Antibody replacements on the acidic face of a Clostridium DUF5348 protein

The surface this antibody Fv covers on its target, a DUF5348 domain-containing protein from Clostridium, consists mostly of beta strands and the loops between them. It is rich in aspartate and glutamate, with a few aromatic side chains among the acids.

Target sequence: MEKQEFQVGDMIYCIDEDYREFEDIVVSVELERDGTICYTGDNGWDFFKEDIGKEIFRTREERSKFLSRP

Starting Fv: VH: QVQLQQPGAELVKPGASVKLSCKASGYTFTSYFMHWVKQRPGRGLEWIGRINPRYGGAAYNEKFKSKATLTVDKPSSTAYMALSSLTSADSAVYYCARQNVLRIRSEFYWGQGTTLTVSS VL: QAVVTQESALTTSPGETVTLTCRSSTGAVRDHDRVNWVQEKPDHLFTGLIGGTSDRAPGVPARFSGSLIGDKAALTITGGQTEDEAIYFCALKYRYLTVFGGGTKLTVL

This is the structural model for those sequences.
């Protein structure tokens, strides 16, 4: 069973396909049939734990570290 | 009784703007995304975008970002799509469709559509 | 940009089983791609049939079923009826973007 990484109301720090930064709020957390968790932001963006550390970050600092990597 | 009321038709001139409405009733307006979809004859369905009425967060198909603006009026439970700089390519039927924010397996519930005609 | 592909047309007969498919240009269709199936009947009557791969909307007949078959999403109509003659669209979700397929015209003869 997948561990829940965010709760409804959590602020998330994001980057888009062009590495532009934006913030959003988790508005939905739902368990899929295969045991994965689907998170949905206020803008309707669906994301998963695999996106954490890549496009979705827990803090502004983690996002900044990702963006400054070589 | 879930209802999404859209005007049946709109006639506008090229170069003008229009604001299409979708009045929701029979459910909690802020619990459902509102989607907008374009249909031209023989061209299938094109997703324009969606808005979360609760916080106003919206997402758009890149093709429509400079054409469409989605807004809501919570007190009247009404969603709006403004279309700018109209051309004959914008003549189409436009639907609103709602989808439950909290259920990833939810279906769309569709309005009856507004036929937009852009003509001199 | 992701492209969702459906058969352009299929023909069946009353009582037969027919399967419509929905393919993604980005890879195999997965449960979390939020597969939706929508029926269009004359006078622009759109009815949501299936959400989340296989969940039938309230009031939709049990002969409609959704599934994943191989790399594609599928809508199966078991024991098709003449009133099932319609255009069927699938939709997939890619992060924030929803993409409709081109639609399958189902003829019931």
């Amino acid at each position: 069973m997948e561990k829940q990484e965010f709760q409804v109301g959590d602020m998330i720090y994001c980057i888009d396909e062009d590495y532009r930064e934006f913030e959003d709020i988790v508005v939905s957390v739902e368990l899929e049939r295969d045991g994965t968790i689907c998170y949905t932001g206020d803008n309707g963006w669906d994301f998963f734990k695999e996106d954490i550390g890549k496009e979705i970050f827990r803090t502004r600092e983690e996002r900044s570290k990702f963006l400054s990597r070589p | 009784q879930v209802q999404l009321q859209q005007p049946g038709a709109e006639l506008v001139k090229p170069g003008a703007s229009v604001k299409l409405s979708c009045k929701a009733s029979g459910y909690t307006f802020t619990s459902y995304f509102m989607h907008w979809v374009k249909q031209r004859p023989g061209r299938g369905l094109e997703w324009i975008g969606r808005i979360n009425p609760r916080y106003g967060g919206a997402a758009y198909n890149e093709k429509f970002k400079s054409k469409a603006t989605l807004t809501v009026d919570k007190p009247s439970s009404t969603a709006y799509m403004a279309l700018s700089s109209l051309t004959s390519a914008d003549s189409a039927v436009y639907y609103c469709a709602r989808q439950n924010v909290l259920r990833i397996r939810s279906e769309f519930y569709w309005g009856q559509g507004t036929t937009l005609t852009v003509s001199s | 940009q992701a492209v969702v592909t459906q058969e352009s047309a299929l023909t069946t007969s009353p009582g037969e089983t027919v399967t419509l498919t929905c393919r993604s240009s980005t890879g195999a269709v997965r449960d979390h791609d939020r597969v939706n199936w929508v029926q269009e009947k004359p006078d622009h009557l759109f009815t949501g049939l299936i959400g989340g791969t296989s969940d039938r909307a309230p009031g939709v007949p049990a002969r409609f079923s959704g599934s994943l078959i191989g790399d594609k999403a599928a809508l199966t109509i078991t024991g098709g009826q003449t009133e099932d003659e319609a255009i069927y669209f699938c939709a997939l979700k890619y992060r924030y973007l929803t993409v409709f397929g081109g639609g399958t015209k189902l003829t019931v003869l």

All the structures and binding outcomes here come from computation, and none has been measured. Antibody residues carry H: for the heavy chain or L: for the light chain, while residues without a prefix belong to the target. Numbering runs sequentially along each chain and follows no antibody scheme.

In the starting complex, CDR-H1 and CDR-H2 sit over the turn around D42 and G44, and CDR-H3 runs along the strand bearing S28 and E30. The light chain covers W45, D46 and F48 and also reaches R33. Each mutant is made from the best design so far and compared with it.

1. H:F33Y, in CDR-H1, is expected to enhance affinity. The phenylalanine rests against T40 and G44, and the tyrosine keeps that packing while adding a hydrogen bond to the G41 backbone. That bond may contribute, but other contacts shift too: H:E62 gains a salt bridge with R20, and L:D31 loses its pairing with R33. The replacement is carried forward.

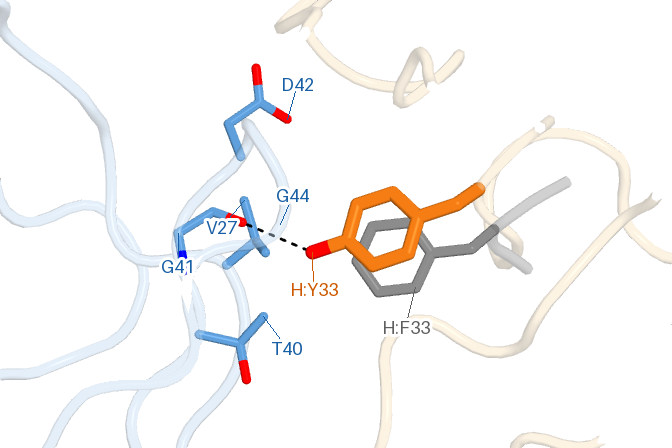
H:F33Y near T40, G41 and G44, with the old side chain in gray, the new one in orange and target residues in blue. In every panel, a dashed line is a polar contact in that particular model; some don't hold up in repeat predictions, and the text doesn't count them.

2. L:K93Y, in CDR-L3, is predicted to diminish binding sharply. The lysine lies against D46, forms a salt bridge with it and donates a hydrogen bond to the G44 backbone. With tyrosine there, the Fv cannot be placed reliably on the target. A bulky, neutral ring is probably a poor substitute for a flexible cation beside this acid, so the lysine stays.

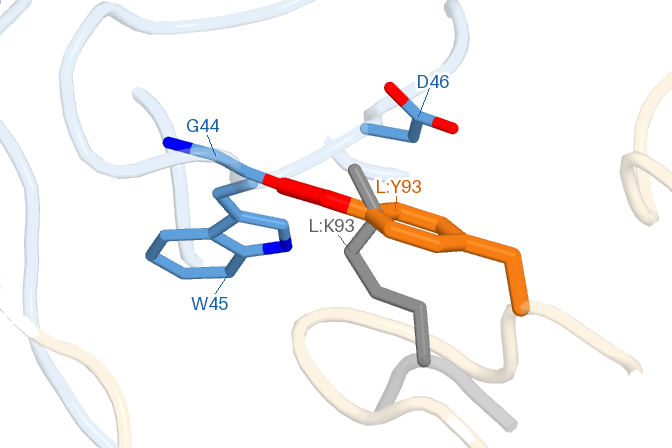
L:K93Y with target residues G44, W45 and D46.

3. For L:Y96G, also in CDR-L3, the predicted effect is strongly negative. The tyrosine nestles against F22, N43 and W45, and the glycine mutant yields no trustworthy bound structure. Removing the ring presumably leaves this aromatic patch uncovered, and glycine may also loosen the loop. The tyrosine is retained.

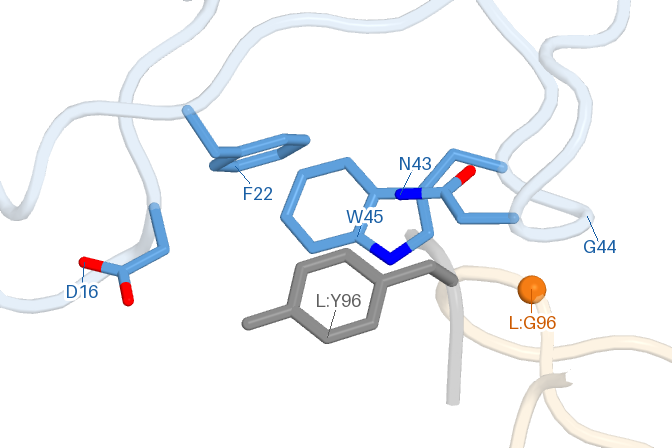
L:Y96G beside F22, N43 and W45.

4. L:H32R, in CDR-L1, is predicted to boost binding greatly. The histidine only leans on F48, whereas arginine keeps that contact and reaches E50 to form a salt bridge. Histidine is mostly uncharged at neutral pH, so the likely advantage is a long, reliably positive side chain where an aromatic ring borders acids. Some heavy-chain contacts also rearrange, and this mutant becomes the best design so far.

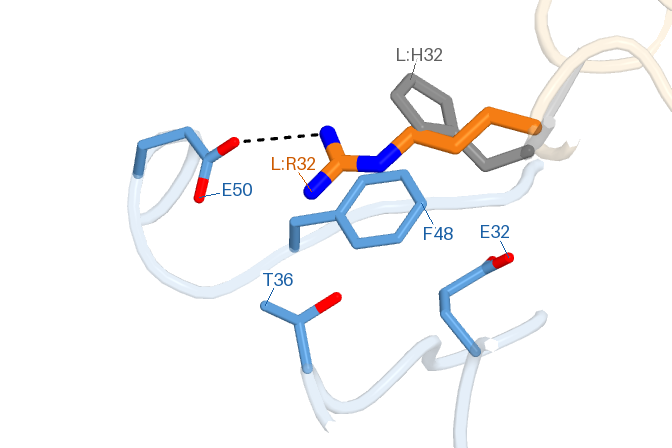
L:H32R with E32, T36, F48 and E50 of the target.

5. H:R105S, in CDR-H3, is expected to hurt. The arginine hydrogen-bonds to the backbone of target residue L31 and lies against R33 despite their like charges. Serine makes no lasting contact, and the salt bridge from L:R34 to E32 also disappears. Relief from the repulsion apparently does not repay what is lost, and the arginine stays.

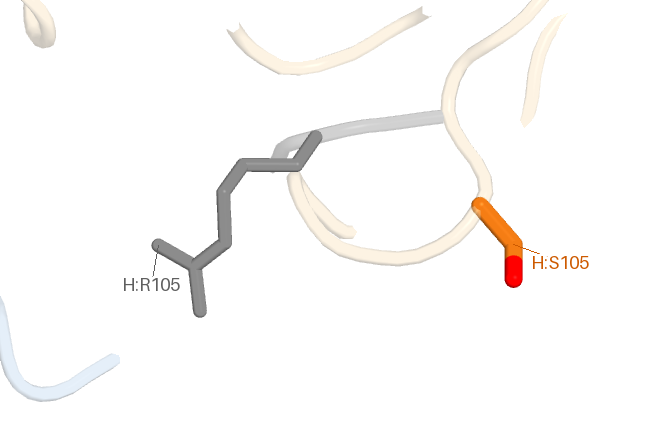
H:R105S, with the old binder laid onto the new pose and no target residue near enough to draw.

6. L:R32L is predicted to be highly deleterious. The arginine combines packing on F48 with a salt bridge to E50, and with leucine the model finds no convincing way to dock the Fv. Leucine could in principle sit against a phenyl ring, which suggests that hydrophobicity alone is insufficient here and that charge or reach matters. The mutant is dropped.

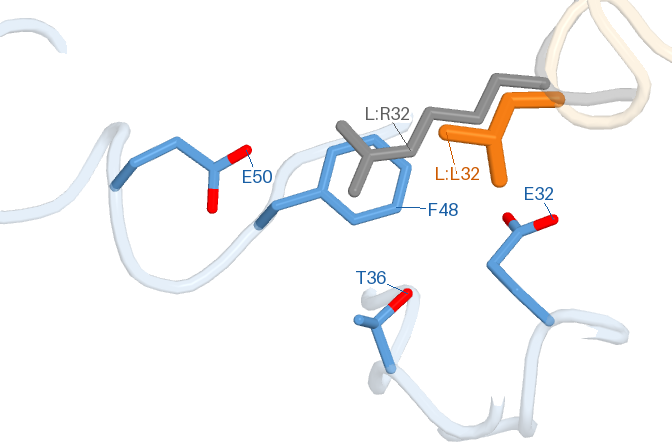
L:R32L laid onto the earlier design's pose, near F48 and E50.

7. H:Y33Q is predicted to be neutral. The tyrosine bonds to the G41 backbone and rests on G44, while glutamine merely grazes G44. Since both the ring and its hydrogen bond go at little predicted cost, neither seems essential in this background. The best design so far keeps the tyrosine.

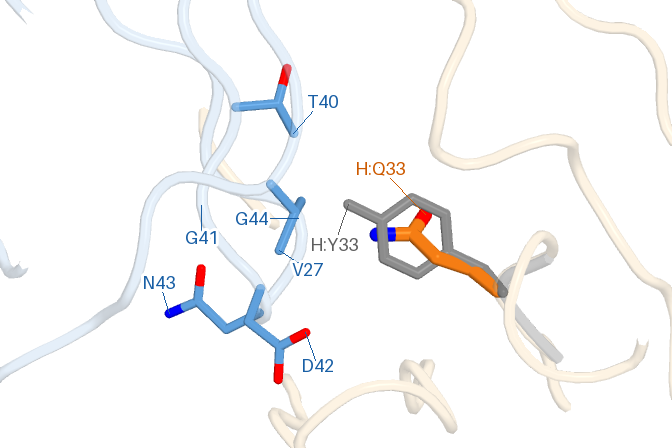
H:Y33Q beside V27 and the stretch from T40 to G44.

8. L:R34F, in CDR-L1, is expected to reduce affinity severely. The arginine bridges the carboxylates of E32 and D46, and the phenylalanine mutant has no dependable binding geometry. A nonpolar ring would leave those acids without this countercharge and could shield them from water, a plausible reason for the drop. The arginine is kept.

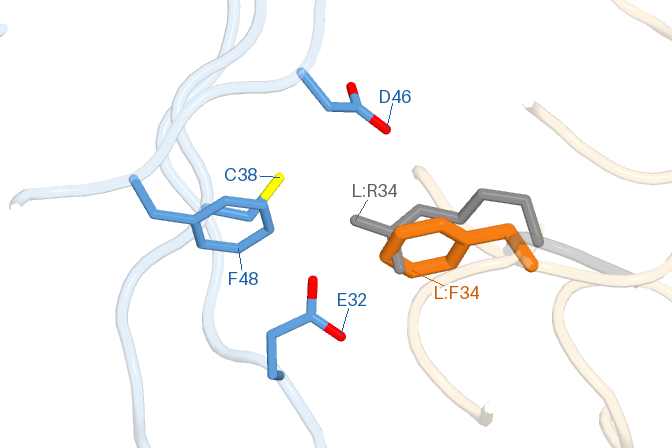
L:R34F laid onto the earlier design's pose, among E32, C38, D46 and F48.

9. H:Y33F together with H:A58T, in CDR-H2, has a positive predicted effect. Returning to phenylalanine gives up the bond to G41 but preserves packing on G44. Threonine only brushes N43, as alanine does, and nearby H:R50 regains contact with G44. These small changes do not explain the gain, and neither replacement can be credited alone. Both are carried forward.

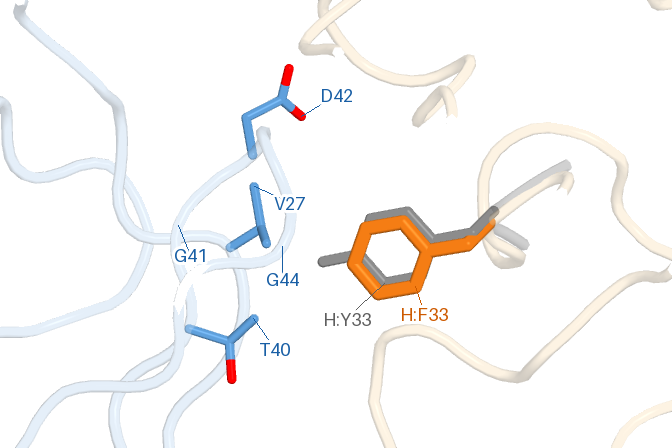
H:Y33F with V27, T40, G41, D42 and G44.

10. H:I104S, in CDR-H3, is expected to help. The isoleucine makes a backbone hydrogen bond with E30 and presses against E30, E32 and C38. Serine keeps the backbone bond and trades the packing for a side-chain hydrogen bond to E30, while H:L102 settles onto S28 and H:F33 onto T40. A small hydroxyl group probably suits this charged strand better than a branched hydrocarbon. This is now the best design so far.

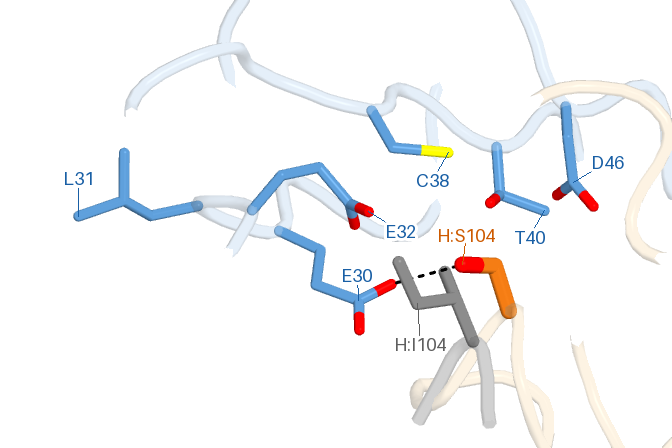
H:I104S next to target residues E30, E32 and C38.

11. L:R32K is expected to leave affinity about where it is. In the current complex the arginine lies on F48 and pairs with D51. Lysine keeps the F48 contact without that salt bridge, and L:R34 also comes to rest on F48. Taken with the histidine and leucine results, this suggests that a long cation near the acids matters more than any particular ion pair. Arginine remains in place.

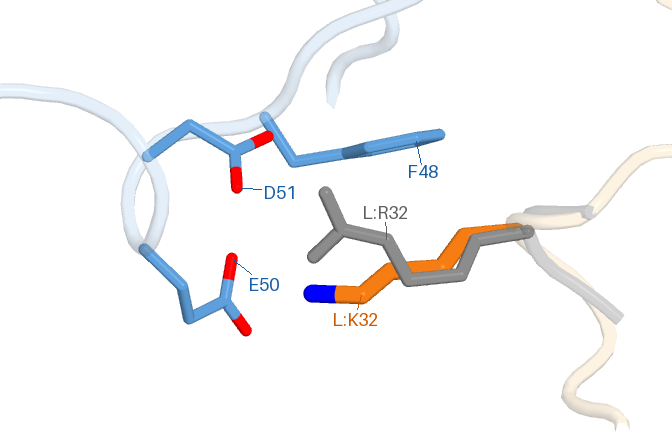
L:R32K near F48, E50 and D51.

12. Combining H:R105S with L:D55E, in CDR-L2, is predicted to diminish binding substantially. H:R105 now forms a salt bridge with E32, which serine cannot replace, and neither acid at L:55 holds a steady contact with the target. H:R50, H:A59 and H:L102 also lose packing. The serine is a reasonable suspect given mutant 5, but the background has changed and the larger penalty cannot be assigned to either replacement. Neither is kept.

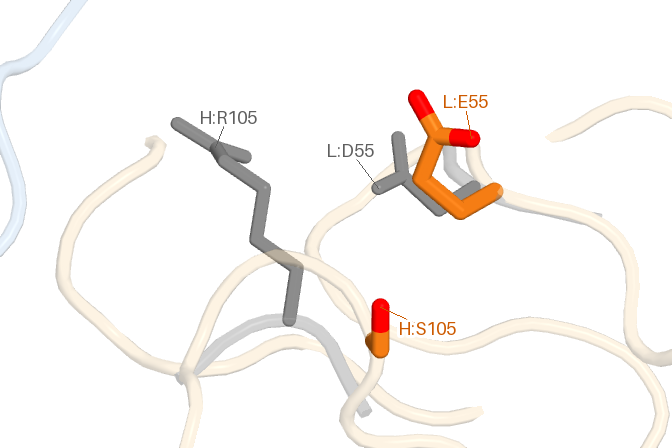
H:R105S and L:D55E, with the old binder laid onto the new pose and no target residue within drawing range.

13. H:Y55I, in CDR-H2, plus H:S104R is expected to hurt badly. The tyrosine spans V27 and D42, while isoleucine reaches only D42. Arginine at H:104 keeps the backbone bond to E30 but swaps serine's side-chain bond for packing. The salt bridges from H:R105 to E32 and from L:R32 to D51 also vanish, although H:R103 picks up E32. Either replacement could be responsible, and the pair is discarded.

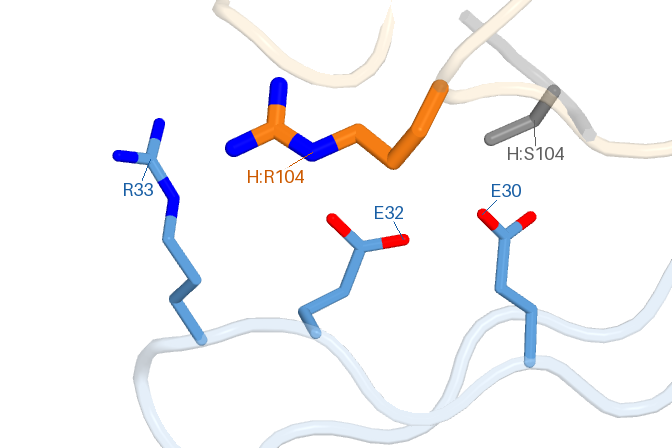
H:S104R near E30, E32 and R33, with the old binder laid onto the new pose.

14. For L:R34V with L:K93R, the predicted effect is large and negative. Valine loses the arginine's salt bridge to E32 and scarcely reaches D46. Arginine at L:93, meanwhile, reproduces the lysine's contacts with G44 and D46. Lost charge at L:34 is thus the likelier cause, in line with mutant 8, though the two replacements are not tested separately. Both are left behind.

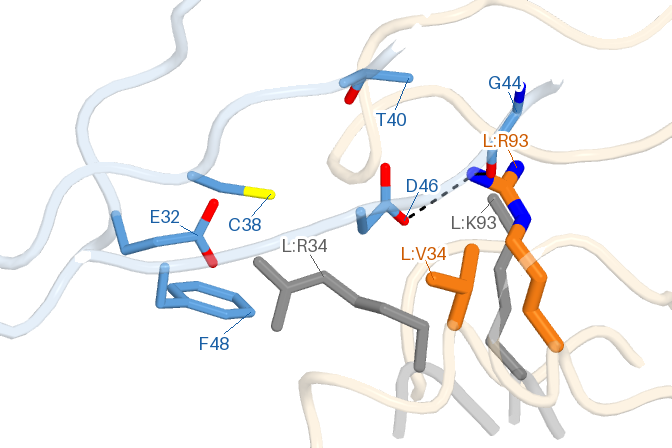
L:K93R and L:R34V with E32, G44, D46 and F48.

15. L:Y94R with L:R95Y, both in CDR-L3, is predicted to be neutral overall. Position L:94 loses its hydrogen bond and packing with E17. At L:95, tyrosine still lies against E17, W45 and E55, adds D16, and turns the E55 salt bridge into a hydrogen bond. L:Y96 also gains a bond to D16, so gains and losses may roughly cancel. The swap is not adopted.

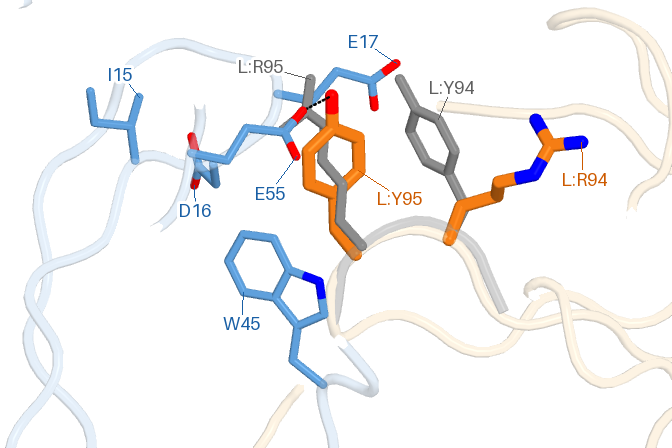
L:R95Y and L:Y94R beside D16, E17, W45 and E55.

16. H:T58Q makes essentially no difference to predicted binding. Threonine skims N43, and the longer glutamine only skims D42 and N43, while H:A59 and L:K93 lose some packing. This position seems to sit at the rim, where neither polar side chain engages the target firmly. Threonine is retained.

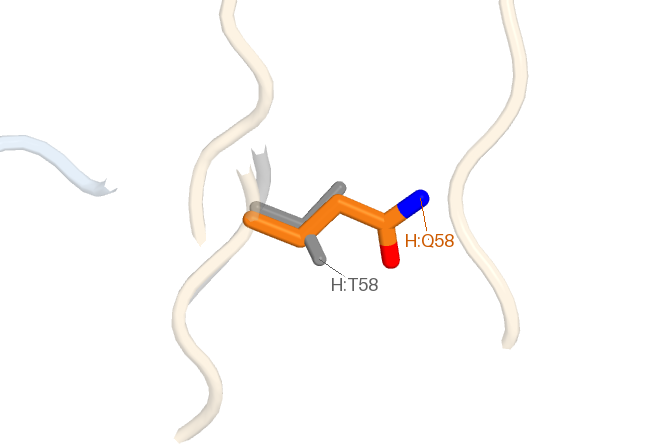
H:T58Q, with no target residue close enough to be shown.

17. L:Y94T is expected neither to help nor to hurt. The tyrosine rests on E17 and hydrogen-bonds to it, whereas threonine has no persistent contact. Nearby, L:Y96 exchanges packing on D16 for N43. As in mutant 15, the link from L:94 to E17 looks dispensable, perhaps because water serves that carboxylate equally well. The best design so far is unchanged.

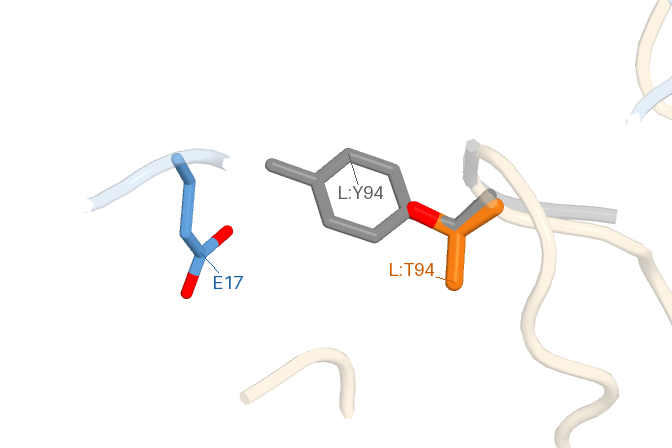
L:Y94T beside target residue E17.

18. H:R105E is expected to reduce affinity. Glutamate removes the like-charge pairing with R33, but it forfeits the salt bridge to E32 and finds no stable partner. Its neighbour H:S104 also loses its hydrogen bonds to E30. As with serine at this position, the loss suggests that arginine's reach and charge suit this acidic stretch despite R33. The replacement is rejected.

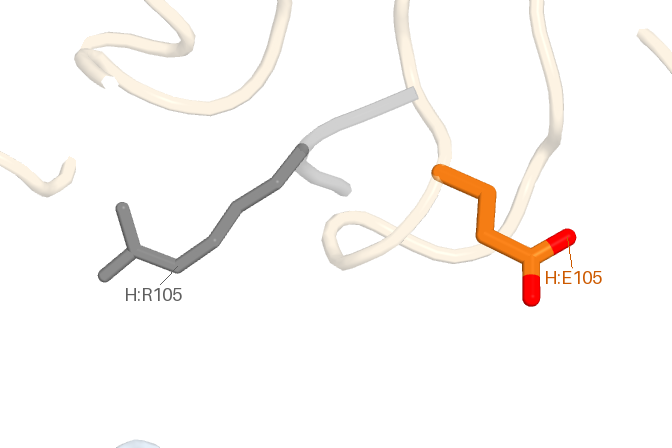
H:R105E, with the old binder laid onto the new pose and no target residue close enough to appear.

The best design overall is mutant 10. It differs from the start by H:A58T, H:I104S and L:H32R, with H:33 back at phenylalanine. Its interface is modelled with confidence, and it is predicted to bind far better than the starting Fv.

Final Fv: VH: QVQLQQPGAELVKPGASVKLSCKASGYTFTSYFMHWVKQRPGRGLEWIGRINPRYGGTAYNEKFKSKATLTVDKPSSTAYMALSSLTSADSAVYYCARQNVLRSRSEFYWGQGTTLTVSS VL: QAVVTQESALTTSPGETVTLTCRSSTGAVRDRDRVNWVQEKPDHLFTGLIGGTSDRAPGVPARFSGSLIGDKAALTITGGQTEDEAIYFCALKYRYLTVFGGGTKLTVL

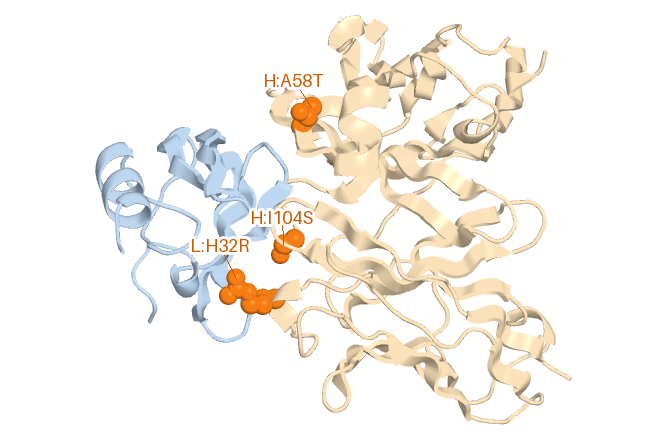
The whole final complex, with the target in pale blue, the binder in pale orange and side chains that differ from the start as orange spheres.

Above all, the predictions favor long, positive light-chain side chains facing the target's acids. That means arginine or lysine at L:32 over F48 and near E50 and D51, arginine at L:34 by E32, and lysine at L:93 against D46 and the G44 backbone. They also favor keeping the aromatic ring of L:Y96 on F22 and W45.

On the heavy chain, they favor a small hydrogen-bonding residue at H:104 beside E30 and arginine at H:105 near E32. CDR-H2 holds D42 through H:N52, H:Y55 and the H:G57 backbone, though none of these is tested alone. There appears to be more freedom at H:33, H:58 and L:94, and tyrosine at L:95 is tolerated alongside arginine at L:94.

The changes to avoid, by these predictions, are hydrophobic or aromatic replacements for the cations at L:32, L:34 and L:93, glycine at L:96, and serine or glutamate at H:105. Extra positive charge is no guarantee either, as the mutant pairing H:S104R with H:Y55I shows. This surface appears to reward a cation where it has both the room and the reach to approach an acid.